Q: What is the target?

A: An erythromycin esterase family protein from Nocardia rhamnosiphila, or possibly one domain of it.

Q: What do the two sequences look like?

The target: MRCTSSGSTPRWPGGTLRPVLEPLTDYLCEVDPGVVHLARRALDIDDRIKGTSHAAVAPRWAELPTAEQTALTAALARLSVRLRALEPLYVQRGGRHRYDLAAQRLAVAVHAEYMFPAIHGVFDGTGLPADASARDRLMADSLHWHRAHLDDPGARIVPLAHNNHIQKTPAEFDGVLALYPLGHYLATELCDDYRTMALTHTAASVPASTPTRRKSPGSW

The starting design, a 93-residue minibinder: GITKDELKKQVTDDIKKKFSKDSEVNIKSDGDILDVKIVSKDGLTTKYIKVEIIKYKGELSAFAEMGDDEDPDFPFSKLKVFKDGVKKLKKFF

Structure prediction before any mutation:
Amino acid sequence: MRCTSSGSTPRWPGGTLRPVLEPLTDYLCEVDPGVVHLARRALDIDDRIKGTSHAAVAPRWAELPTAEQTALTAALARLSVRLRALEPLYVQRGGRHRYDLAAQRLAVAVHAEYMFPAIHGVFDGTGLPADASARDRLMADSLHWHRAHLDDPGARIVPLAHNNHIQKTPAEFDGVLALYPLGHYLATELCDDYRTMALTHTAASVPASTPTRRKSPGSW
Amino acid sequence: GITKDELKKQVTDDIKKKFSKDSEVNIKSDGDILDVKIVSKDGLTTKYIKVEIIKYKGELSAFAEMGDDEDPDFPFSKLKVFKDGVKKLKKFF
């Protein structure tokens, strides 16, 4: 998803969580030093599994001892609870914007960590139904975050995403739920503020607008 | 087992076979990594594939992710593993 923005926006990281975990660690050093060790533990584990893409991280994550897999999950979970509970203190110490940014960076890390076993499950055939929804949920949350932090109240956001993500209806495969797509979350949560326009490119080069109806090009 | 260079060649050949009829395929190889850029003939669509070779369960495997054609940093909707042969891609989104 690509958005026009004048500010720093937390993004789903590629093959590493360092772009969100490192700034989160620095922030915690300033506002809550007692829990920095949780963020550093998560960062240390991520540094051992990082790769060039999510497809490379998943098998490395799967080769971790179970105790380290668990330690990563627990560190992020404990941080999530604490940031939520101590929001007034964090805002007092570092301001609203820095808190909102830290919370979103942590949410990115939490959702990315969820996807490690989910992606490995694709390779290994052991995934849970609709695991990909966590990715689209985060995309919706990131868009909400970006909307909430615009400097210009008249500015509009035009997210560009593949039609599979902008559709409003849940996706199914063989009668089993495969995905709640980004468009489902946005339509539900933004109602009339959400408009979709499908952009279609085919090898046949037919110039026709496709409404919100899903269209999937053939692929590898 | 298969060597790293042999596995890279299998992956490169597979990607070129699937895409070169309708696109320009550019592959950069560096160690364990293949960076693939696929540009449609009309220049309007670009796809990226990131491939990394990893020793996994005692064997060399190539793990590949193709980015969305509108946002290459976006979801890994198409994932592929190359081992002792090509495995069919499962749709993940």

And where is the site?

A: It spans the target's T52 to E63, a helical patch from M115 to F123, and nearby residues including W12, R135 and W220. All structures and changes in binding here are predictions, not measurements. Substitutions are always in the binder, and each variant is compared with the running best, initially the starting design.

Q: What does E65R+F92V do?

A: It is predicted to weaken binding greatly, and no reliable pose emerges. Strand residue E65 hydrogen-bonds to target H54 and the backbone of H54 and A55, while loop residue F92 covers target M115, I119, V122 and A132. Arginine reverses the charge and valine offers less hydrophobic surface, so either could be responsible.

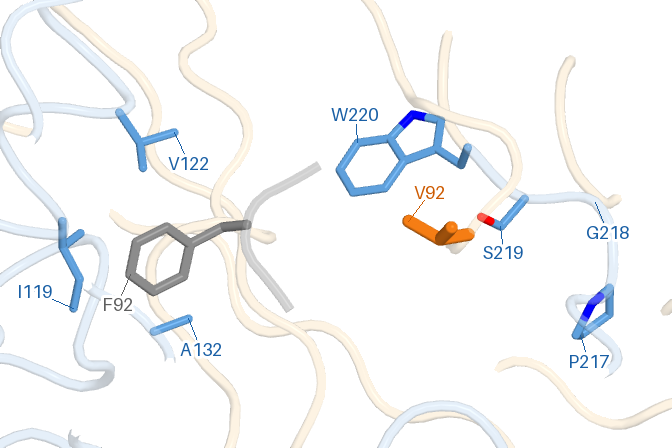
F92V overlaid on the earlier pose near target I119, V122 and W220, with the old side chain gray, the new orange and the target blue. Each close-up shows one of several predicted models, with close polar atoms joined by dashes; a bond that most other predictions lack is treated as absent in the text.

Q: What about E70P+K78E+L79V?

A: Predicted binding is about unchanged, so the starting design stays. Loop position 70 has no lasting contact either way. On a strand, E78 trades lysine's contact with target S219 for packing and a backbone hydrogen bond at W220. V79 still touches target A55 and F123, suggesting a smaller hydrophobic residue suffices.

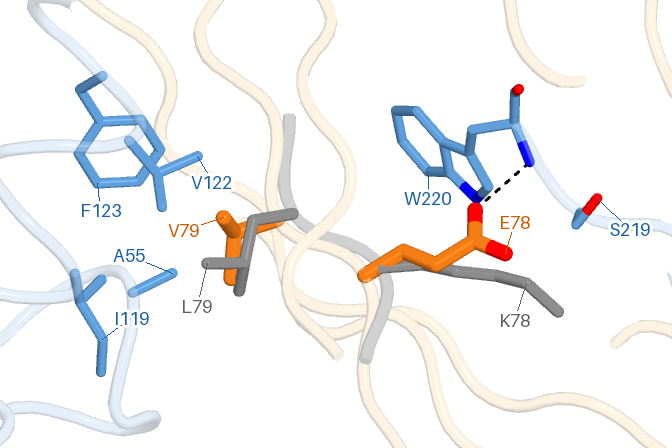
L79V and K78E with target A55, F123, S219 and W220.

Q: And F74K+F92I?

A: It roughly ties in silico and is not kept. Loop residue 74 loses target M1 and M139, and I92 retains only I119. The pose shifts, and new contacts from binder D73 to target G14 and binder P75 to target R135 may compensate.

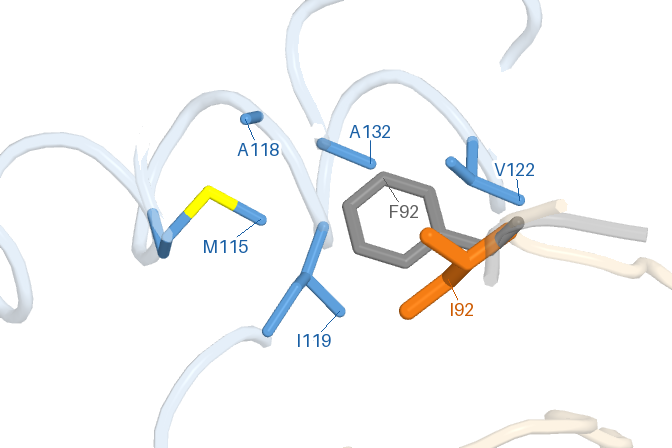
F92I with target M115, I119, V122 and A132.

Q: How does D73Q+P75E+L89F fare?

A: It outperforms in silico and becomes the running best. Loop residue E75 rests against target R135, which proline only grazed, and their opposite charges may help. Neither Q73 nor strand residue F89 holds a contact. In the shifted pose, binder K18, F19 and F74 gain target S219, P217 and W12 respectively, though F92 loses much of its packing. No single substitution can be credited.

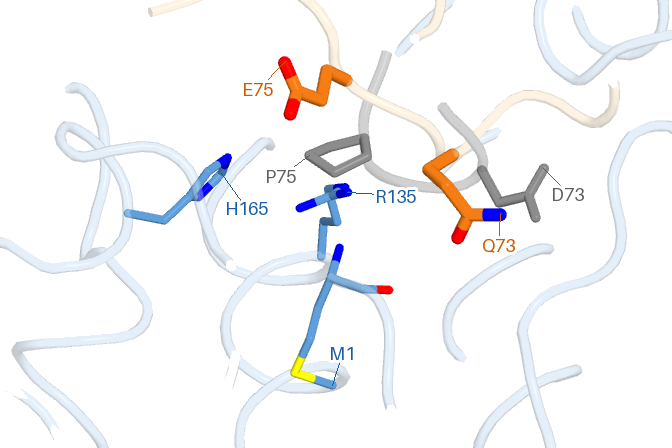
P75E and D73Q with target M1, R135 and H165.

Q: What happens with F19Y+E65L?

A: Predicted binding weakens sharply, with no dependable pose. Tyrosine adds a hydroxyl where helix residue F19 meets target P217. Leucine matches glutamate's size fairly well but cannot accept hydrogen bonds from target H54 and A55, the likelier problem.

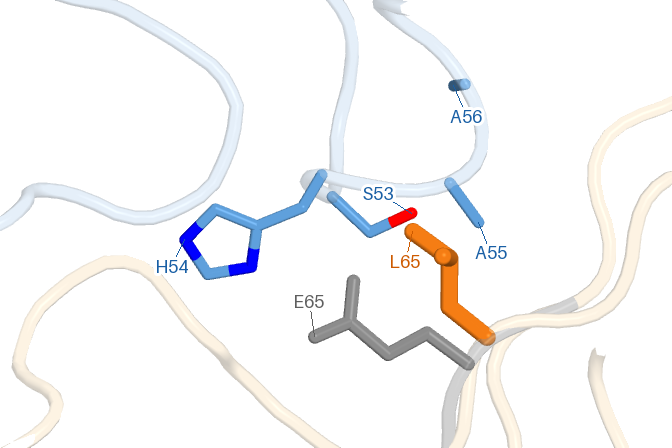
E65L overlaid on the earlier pose by target S53, H54 and A55.

Q: And with F74K+F93L?

A: This variant underperforms badly in silico, and its placement is uncertain. In the running best, F74 lies against target W12, M115 and R135, where lysine would bring like charges together. Terminal F93 touches target N164 and L179. F74K was tolerated in an earlier background, so suspicion leans toward losing the ring at 93.

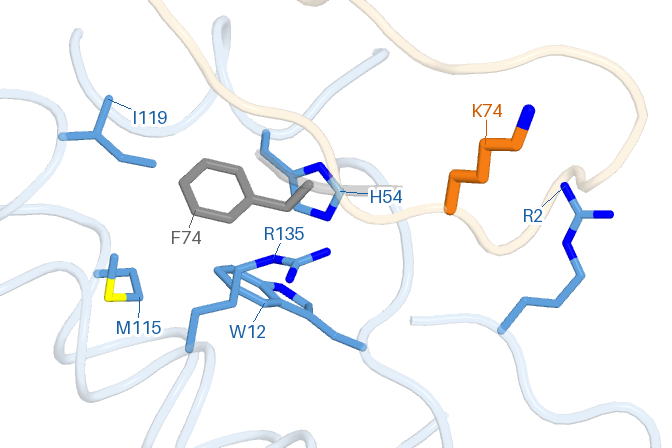
F74K overlaid on the earlier pose among target W12, M115 and R135.

Q: What comes of S40F+Y56D?

A: A large predicted loss of binding, without a trustworthy pose. S40 has no stable contact, but strand residue Y56 lies on target P59, E63 and H120 and hydrogen-bonds to H120. Aspartate is probably too short to replace it and puts negative charge near E63.

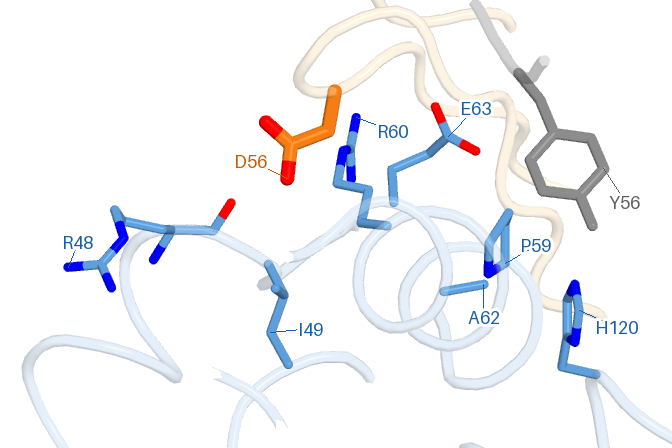
Y56D overlaid on the earlier pose by target P59, E63 and H120.

Q: How about I33M+F93L?

A: It underperforms heavily in silico and yields no convincing pose. Flexible methionine replaces a branched strand residue touching target T52. F93L, shared with another steep decline, again removes the ring beside target N164 and L179, though it is never tested alone.

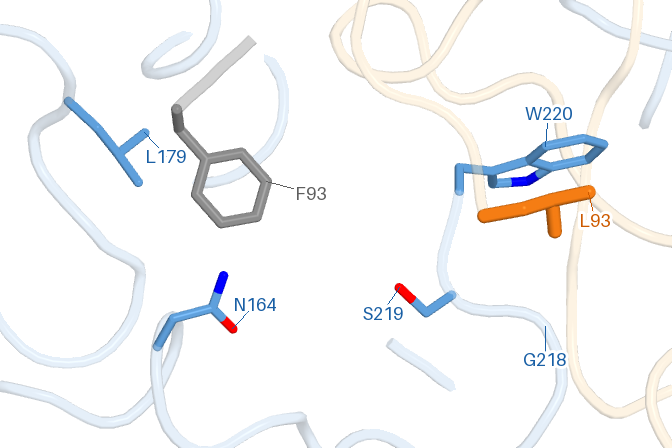
F93L overlaid on the earlier pose near target N164 and L179.

Q: What does S40P+P72R change?

A: Little in predicted binding, and the running best stands. Position 40 stays out of contact. In the loop, P72 rests on target S53, whereas arginine only brushes G14 and H54, suggesting that contact is dispensable.

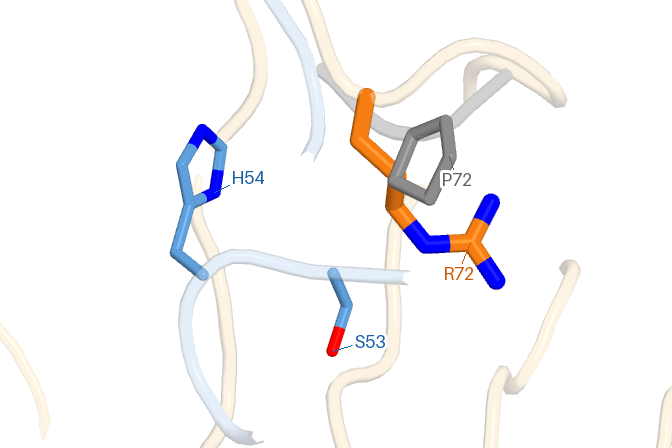
P72R with target S53 and H54.

Q: And S23I+F89Y?

A: The pair is predicted to weaken binding. Strand residue S23 only skims target P217, and neither new side chain makes steady contact. Binder K18 and F74 lose hydrogen bonds to target S219 and R135 respectively, but local contacts don't explain why.

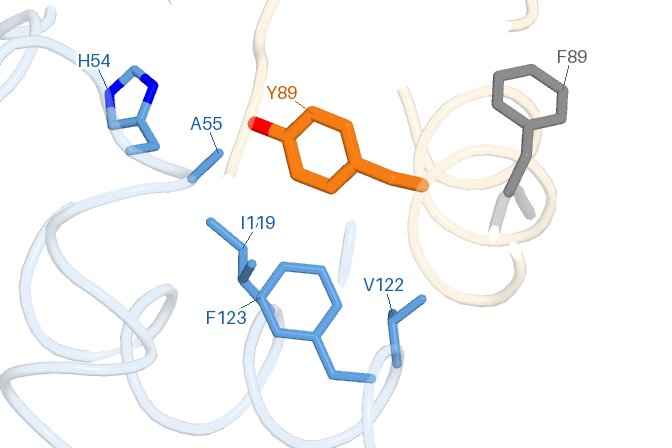
F89Y, with the old binder overlaid on the new pose, and target I119, V122 and F123.

Q: Where does F74L+F82L land?

A: It underperforms in silico. L74 exchanges target W12 and M115 for H54 and I119, keeping R135. Strand residue 82 loses target W220, as does binder I49 in the shifted pose. Leucine may be too small to support that tryptophan.

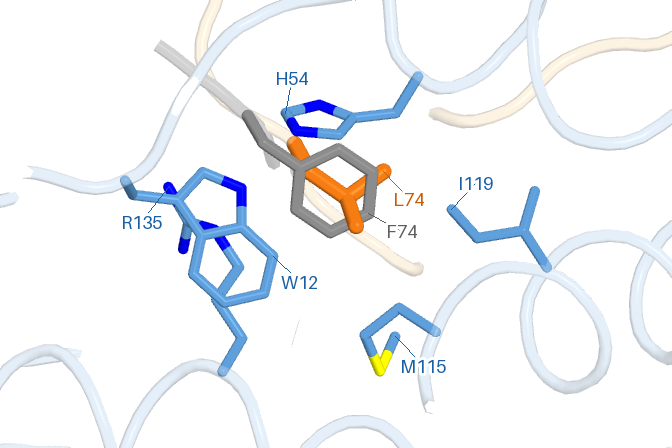
F74L with target W12, H54, I119 and R135.

Q: What about K50T+F92L?

A: Binding is predicted to weaken. Strand residue K50 touches target T52 and S53, but shorter threonine reaches only T52. L92 leaves target V122 and merely grazes W220. Both lose packing, so the cause is unresolved.

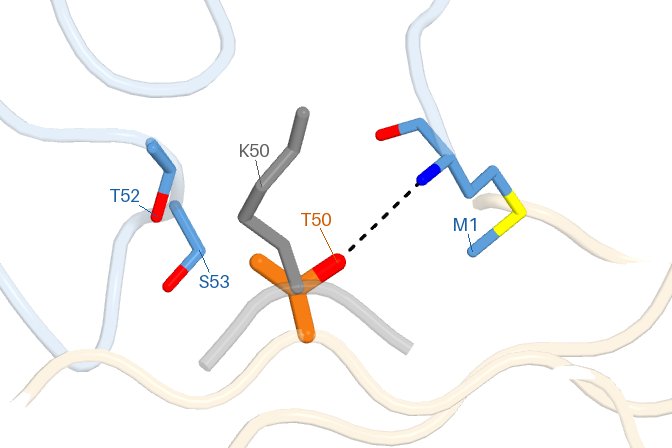
K50T with target M1, T52 and S53.

Q: How does F74L+K80F do?

A: It is predicted to strengthen binding and is carried forward. L74 sits against target W12, H54 and I119. Strand position 80 still touches target W220, now with a ring suited to tryptophan's flat face. Binder Q73 also gains a hydrogen bond to target R11, and E75 reaches M139. Since F74L appears in both a gain and a loss, its partners probably make the difference.

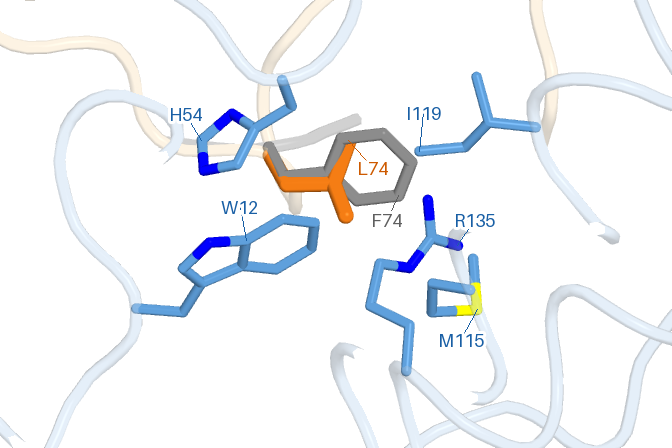
F74L among target W12, H54, M115 and I119.

Q: And Y56E+D68T?

A: It falls far behind in silico, with no credible pose. Loop residue D68 has no persistent contact to lose. Glutamate at 56 is longer than aspartate, but likewise removes the ring from target P59 and H120 and would probably repel E63.

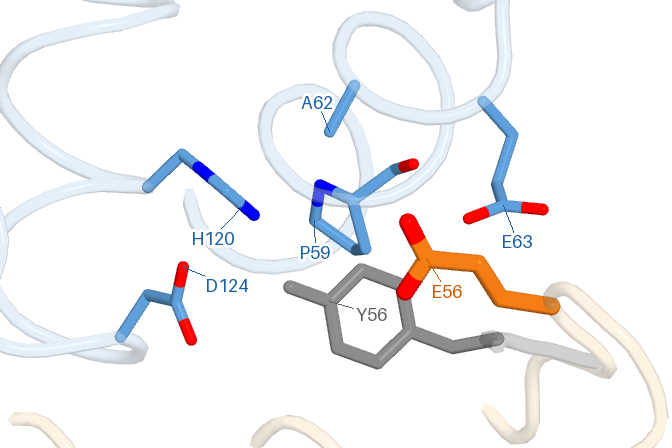
Y56E overlaid on the earlier pose by target P59, E63 and H120.

Q: What is the result of F89M+K90F?

A: The variant outperforms in silico and takes over as the running best. Position 89 remains out of contact. Strand residue K90 touches target V122, while phenylalanine covers both V122 and F123, plausibly a better match for this nonpolar patch. Binder K50 and E52 also gain packing on target T52.

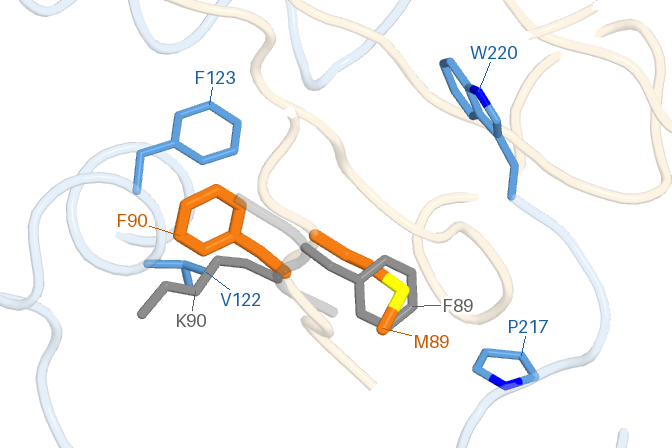
K90F and F89M with target V122, F123 and W220.

Q: What about E65S+F92M?

A: A steep drop in binding is predicted. S65 hydrogen-bonds to target S53 but misses glutamate's bonds to H54 and A55. F92 spans target M115, A118, I119, V122 and A132, while methionine keeps only V122. Both losses may count.

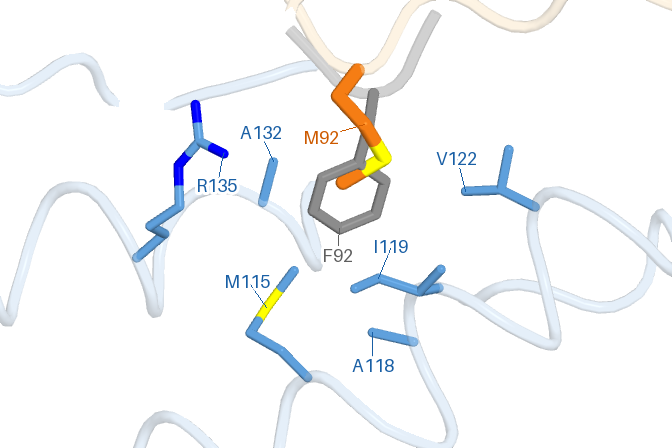
F92M with target M115, A118, I119, V122 and A132.

Q: And F80W+F93Y?

A: It underperforms in silico. Y93 keeps phenylalanine's packing on target F173 and A178 and its backbone bond to R135, and adds L179. W80, however, loses target W220, as does binder D14. The larger ring at 80 may fit poorly.

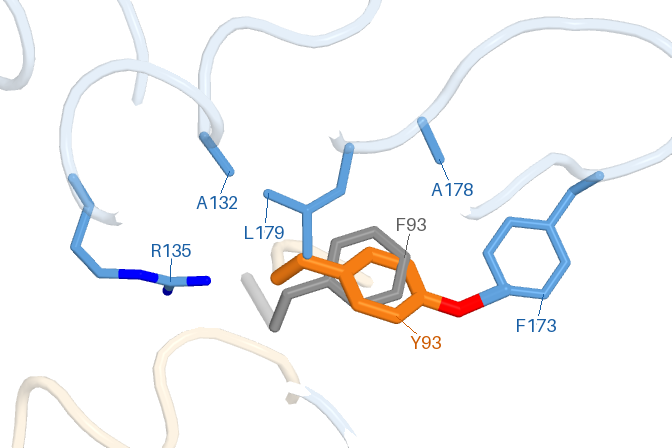
F93Y with target R135, F173, A178 and L179.

Q: Which design comes out best overall?

A: The one carrying D73Q+F74L+P75E+K80F+L89M+K90F. It far outperforms the start in silico, with a confidently modelled interface.

Its sequence: GITKDELKKQVTDDIKKKFSKDSEVNIKSDGDILDVKIVSKDGLTTKYIKVEIIKYKGELSAFAEMGDDEDPQLEFSKLFVFKDGVKKMFKFF

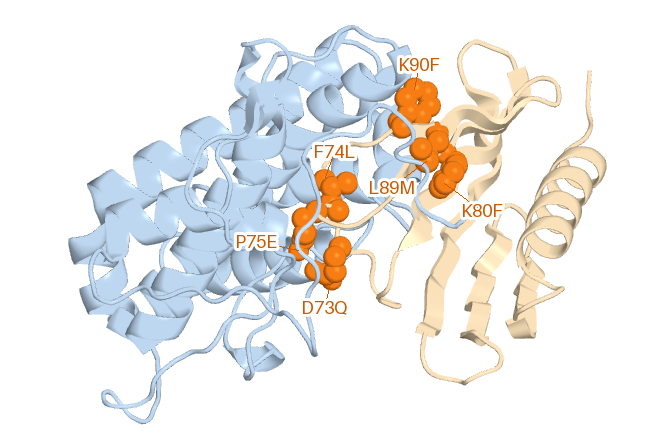
The final complex, target pale blue and binder pale orange, with side chains that differ from the start as orange spheres.

Q: What does this target want from a binder?

A: The predictions favor polar anchors flanked by hydrophobic packing. Binder E65 hydrogen-bonds to target H54 and A55, and Y56 lies on P59 while bonding to H120. Every variant replacing either does far worse, though always alongside another substitution. Binder E52, never varied, bonds to target T52 and forms a salt bridge with R60.

Phenylalanines at binder 80 and 82 suit target W220, and those at 90 and 92 suit the nonpolar patch from M115 to F123, although a variant with I92 holds level. Binder 93 appears to prefer a ring, 74 accepts leucine, and glutamate fits at 75.

The predictions argue against acidic residues at 56, losing glutamate at 65, leucine at 82 or 93, and tryptophan at 80.